The starting design is a 63-residue minibinder that lies against the putative alternative sigma factor RpoH from Clostridia, using mainly one strand and one helix.

Target sequence: MNINIKKRVERDLKEYPFLLIAVDAGGLGYPTRYDIVKDVKHPSDVKESFVENCAINEEENKMKVDKITRALELIDPIAKDIIEECYFRCIYNQEQIRKKLLMSDTKYYRIKNDAIRKIAISLGYL

Starting design: QDLSMKIIKLKWRKLKDGLWRLDVHVRDRGVIFRFRFEVKRKYSRSTVRRVAFAFVAALKQRQ

Modelled complex:
Amino acid sequence: MNINIKKRVERDLKEYPFLLIAVDAGGLGYPTRYDIVKDVKHPSDVKESFVENCAINEEENKMKVDKITRALELIDPIAKDIIEECYFRCIYNQEQIRKKLLMSDTKYYRIKNDAIRKIAISLGYL
Amino acid sequence: QDLSMKIIKLKWRKLKDGLWRLDVHVRDRGVIFRFRFEVKRKYSRSTVRRVAFAFVAALKQRQ
């Protein structure tokens, strides 16, 4: 699988929890910009301002959510758990997730990459 | 509704193309989450709060 396609799927998966909120939001949708700022006395100490997102209309958000949701329902539960840990929860690094699931490196990355490939197919990238 | 989350800004501005811009800032302890939406109409404060708090909760899980 092309590395650019994989990176695109990974970005979409990281956005999925937010897109899911957007489709449930009664039309308010996905924010066009957002950022996270610590409560500081000097705003100049904050290097990041708004993180600019692609402008995605309501129908595109809904379609992407549906495609990812469908793909997650069709993959094995272990593959789904890996995707959720890596991209939705984002609490642990890859090694921590692998050890939590009691997997070898080879098995972990095979299952993960297989899941990403199936999601890429659902999204129409392959 | 988390008692630690509070909206500290909620402002609507009409844009030239007929859209509305919403700026909503949510404070959660020592962190401020700033969101901007561009939508076709205004929404109630309760809808904005529910959605903004949901986004804050999702962003906190990524941390």

The binder's third strand pairs, backbone to backbone, with the target stretch from T32 to D39. The binder's helix covers a largely hydrophobic patch that includes target F18, I21, L28 and P31. All structures here are computed, so every binding effect is a prediction and not a measurement. Each variant is built on the best design so far, called the reference, and compared with it.

## Variant 1

Here's what L to F at position 22, E to L at 38 and F to L at 55 do to this binder: they lower predicted affinity. The variant cannot be placed reliably, so its contacts are unknown. In the reference, binder F55 rests among target F18, I21, Y30 and P31, a space leucine may underfill.

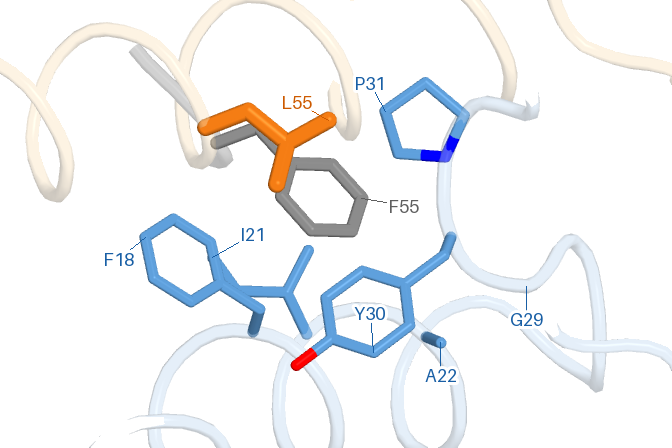
F to L at position 55 near target F18, I21, Y30 and P31, with the old side chain gray, the new one orange and target residues blue. These views use one predicted model apiece and draw its polar contacts as dashes; the text counts only contacts that most of the models share.

## Variant 2

Against the reference, R to P at position 34, R to E at 36 and F to Y at 55 are predicted to give a better binder. Binder E36 replaces a like-charge encounter with target R33 by a salt bridge. Binder Y55 adds hydrogen bonds to the target backbone at A22 and G29. The proline gives up a salt bridge to target D35 but keeps the backbone bond. Any of the three may contribute, and all carry forward.

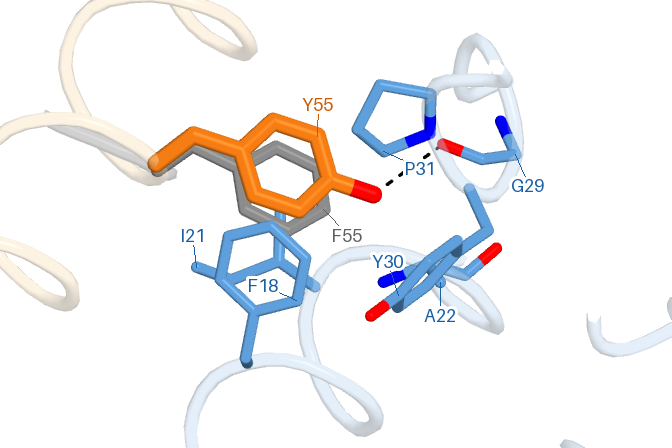
F to Y at position 55, with target F18, I21, A22 and G29.

## Variant 3

I to V at position 8, R to K at 27, F to S at 33 and Y to L at 55 make for a much worse predicted binder. No dependable pose emerges. The likeliest cost is the loss of two rings, one from target I36 and one from the patch around target F18.

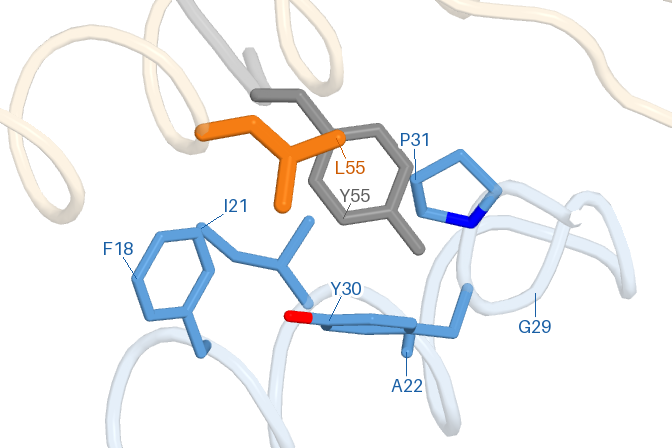
Y to L at position 55, with target F18, I21, A22 and G29.

## Variant 4

V to T at position 31, I to V at 32 and F to Y at 33 keep predicted affinity about the same. These conservative mutations retain their partners on the target: K38 for the first, V37, V40 and V46 for the second, and I36 for the third. Binder H25 also reaches target V46, but the reference stands.

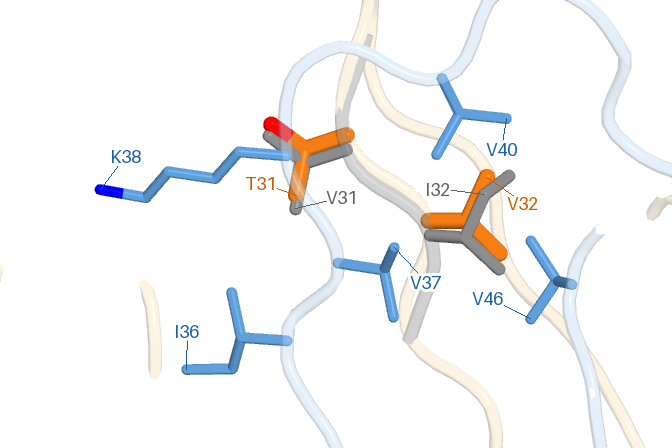
I to V at position 32 and V to T at 31, with target V37, K38, V40 and V46.

## Variant 5

L to K at position 22, I to L at 32 and F to I at 37 are predicted to leave a far poorer binder. Its placement is uncertain, so only the old contacts offer clues. Binder F37 spans target L28, Y30 and P31, which isoleucine may cover poorly, and the lysine could bring a charge near target L28.

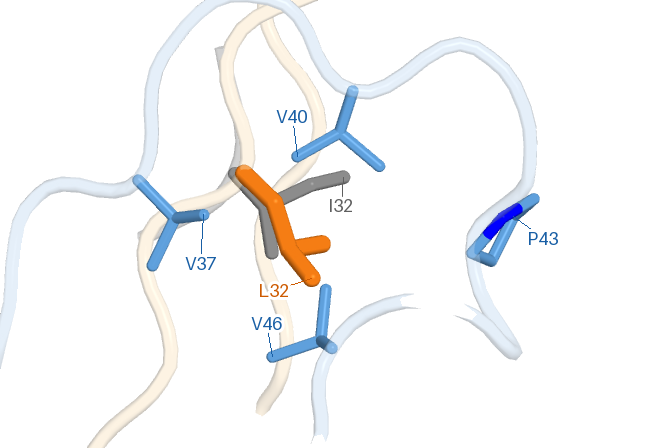
I to L at position 32, overlaid on the reference pose, with target V37, V40, P43 and V46.

## Variant 6

In the models, F to I at position 37, A to L at 58 and L to V at 59 make for a much worse binder. Again there is no trustworthy pose. Both variants with binder I37 fare badly, which casts suspicion on it, but the other two mutations also reshape the surface facing target F18.

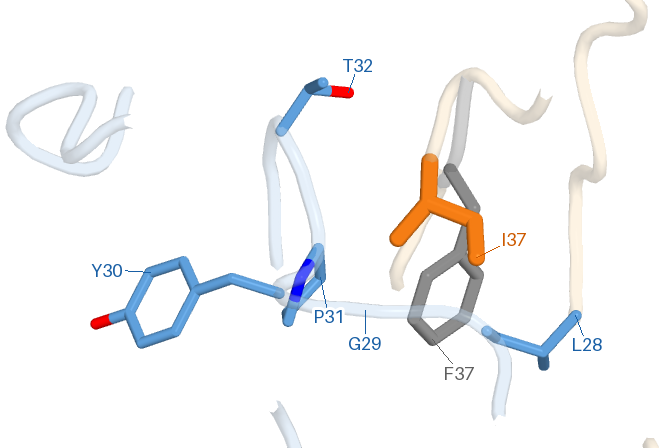
F to I at position 37, overlaid on the reference pose, with target L28, Y30 and P31.

## Variant 7

Here's what G to R at position 30, F to Y at 33 and A to I at 58 do: they raise predicted affinity sharply. Binder R30 extends the backbone pairing from target D39 to V40. Binder I58 reaches target P17, F18 and I21, where alanine meets only F18. Nearby, binder Q61 gains target I91, and binder R62 bonds to the backbone of target Y87 and F88. The tyrosine simply stays on target I36, so the other two mutations seem likelier contributors. All three carry forward.

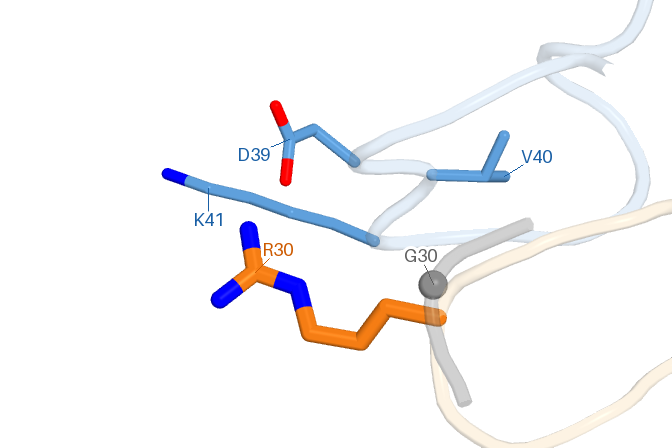
G to R at position 30, with target D39, V40 and K41.

## Variant 8

Against the new reference, R to D at position 30, P to R at 34 and V to A at 51 are predicted to weaken binding. Binder D30 loses the backbone bond to target V40 and sets an acid beside target D39. Binder R34 recovers its salt bridge to target D35 but leaves target F50, and the alanine only grazes target A25 and L28. The losses apparently outweigh the bridge.

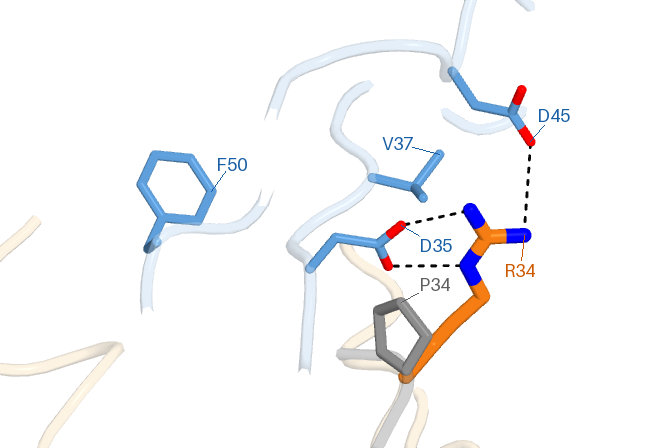
P to R at position 34, with target D35, V37 and F50.

## Variant 9

D to R at position 23, R to I at 30 and R to W at 62 make for a far worse predicted binder. Binder R23 gains a salt bridge to target E48, and binder I30 keeps the old contacts, which points toward position 62. There arginine bonds to the backbone of target K14, Y87 and F88, while tryptophan merely leans on target F18. Binder Q61 also loses target I91.

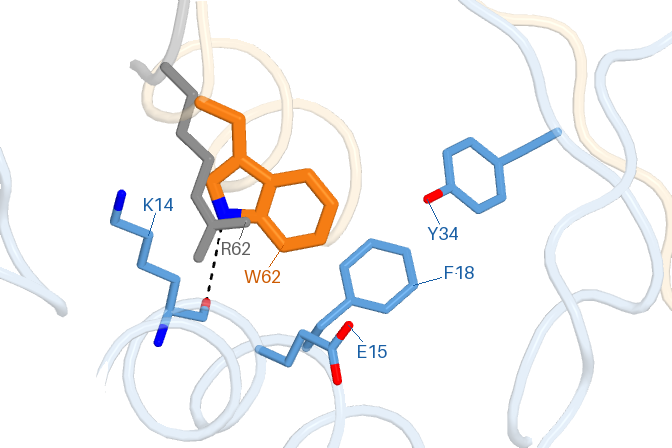
R to W at position 62, with the old binder overlaid on the new pose near target K14 and F18.

## Variant 10

R to F at position 27, Y to K at 43 and A to Q at 54 leave computed affinity roughly unchanged. Binder F27 settles against target P43, and binder Q54 stays on target I21. The lysine keeps target L28 but drops tyrosine's hydrogen bond to target G27. Gains and losses here and elsewhere may cancel, and nothing carries forward.

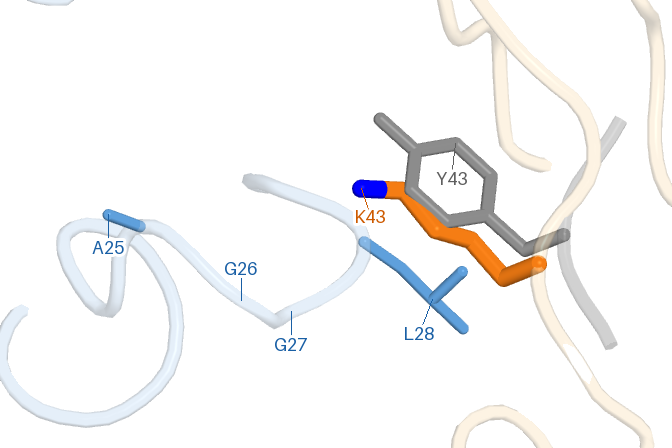
Y to K at position 43, with target G27 and L28.

## Variant 11

I to F at position 8, R to V at 50 and L to M at 59 are predicted to give a poorer binder. Binder F8 still meets target P43, and binder M59 still meets target F18, Y34 and I36. Position 50 loses a faint contact with target D24, and binder Q63 leaves target I36. These small shifts do not clearly explain the result.

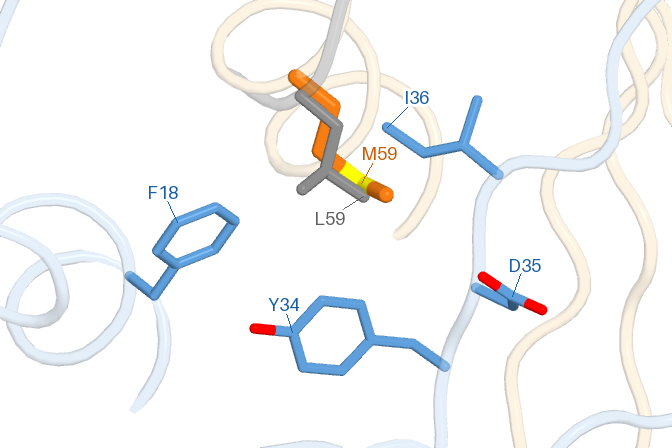
L to M at position 59, with target F18, Y34 and I36.

## Variant 12

D to R at position 23, Y to K at 43, V to Q at 51 and V to A at 56 make for a better predicted binder. Where valine offers only nonpolar contact, binder Q51 hydrogen-bonds to target D24 and the backbone of target L28. That plausibly drives the gain, since binder R23 only brushes target E48, binder K43 loses the bond to target G27, and position 56 has no lasting contact. All four carry forward.

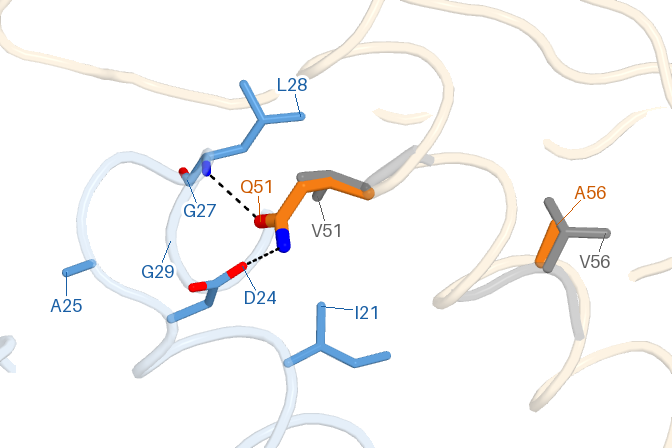
V to Q at position 51 and V to A at 56, with target D24, G27 and L28.

## Variant 13

Here's what I to R at position 32, F to T at 35, E to S at 38 and T to K at 47 do: they lower predicted affinity steeply. Binder R32 keeps its backbone pairing but abandons target V40, P43 and V46, a nonpolar cluster probably ill suited to a charge. Binder T35 offers target Y34 a smaller surface, binder S38 hardly reaches target T32, and binder R30 loses its bond to target V40.

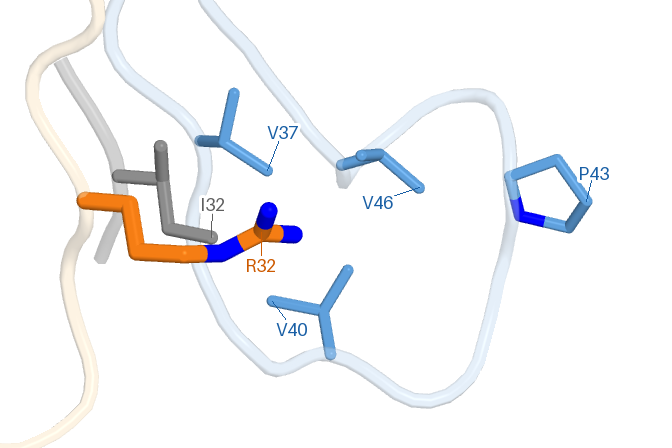
I to R at position 32, with target V37, V40, P43 and V46.

## Variant 14

Against the reference, Y to A at position 33, K to Y at 43 and I to V at 58 are expected to weaken binding. Binder Y43 restores the hydrogen bond to target G27, but the alanine nearly loses target I36, and the valine presents less bulk to target P17 and F18. Thinner hydrophobic coverage is a plausible cause.

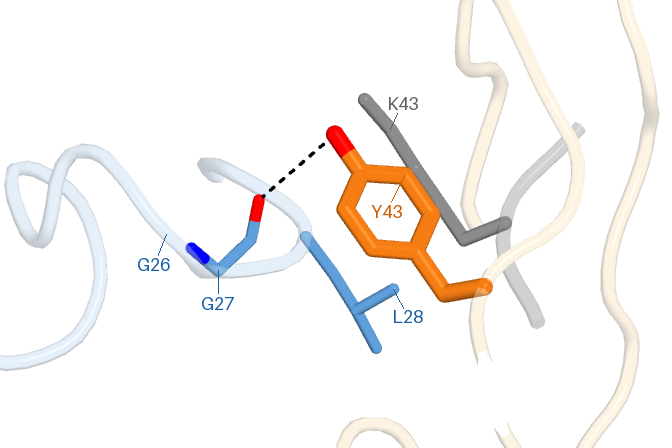
K to Y at position 43, with target G26, G27 and L28.

## Variant 15

R to G at position 27, Y to Q at 33 and E to D at 38 make for a much worse binder in the models. The old side chains touch target P43, I36 and T32, respectively. No reliable complex shows what replaces those contacts, though glycine may also loosen the binder's sheet.

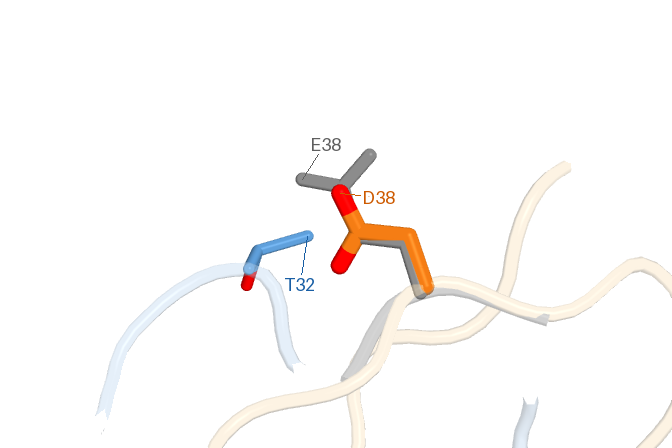
E to D at position 38, overlaid on the reference pose, with target T32.

## Variant 16

R to Q at position 27, F to Y at 37, E to R at 38 and A to G at 52 lower predicted affinity greatly. Binder Q27 slips from target P43 and binder Y37 loses target G29, while binder R38 gains a salt bridge to target E52. The contacts hardly explain so large a drop. The added hydroxyl may fit poorly, or glycine may destabilize the helix.

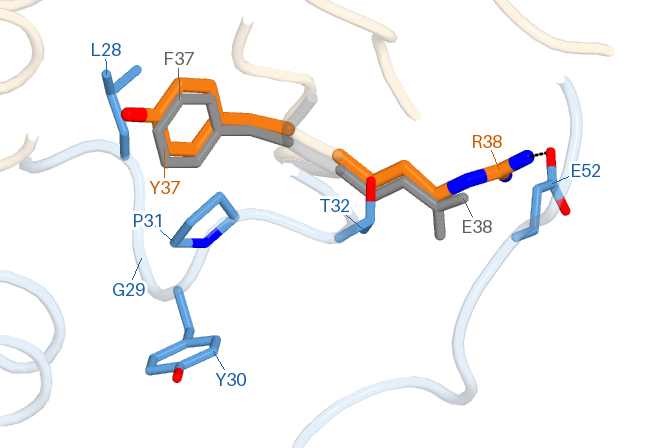
F to Y at position 37 and E to R at 38, with target L28, G29, P31, T32 and E52.

## What the target favors

The best design is variant 12, which includes the mutations of variants 2 and 7 and is predicted to bind far better than the start.

Final design: QDLSMKIIKLKWRKLKDGLWRLRVHVRDRRVIYPFEFEVKRKKSRSTVRRQAFAYAAILKQRQ

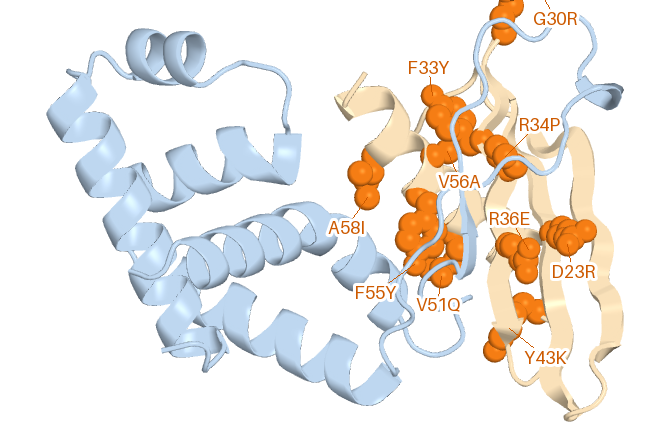
The final complex, with the target pale blue, the binder pale orange and side chains that differ from the start as orange spheres.

The predictions favor a binder strand paired along target T32 to V40. On the binder, that goes with arginine at 30, a branched hydrophobic residue at 32, aromatics at 33 and 35, proline at 34, glutamate at 36 facing target R33, and phenylalanine at 37.

On the binder's helix, they favor hydrophobic bulk at 58 and 59 over target F18, together with side chains that hydrogen-bond to the target backbone: glutamine at 51, tyrosine at 55 and arginine at 62.

They disfavor designs with leucine at 55, isoleucine or tyrosine at 37, a charge at 32, no ring at 33 or tryptophan at 62, and an extra salt bridge does not ensure a gain. Because the mutations come in groups, each single-position preference remains an inference.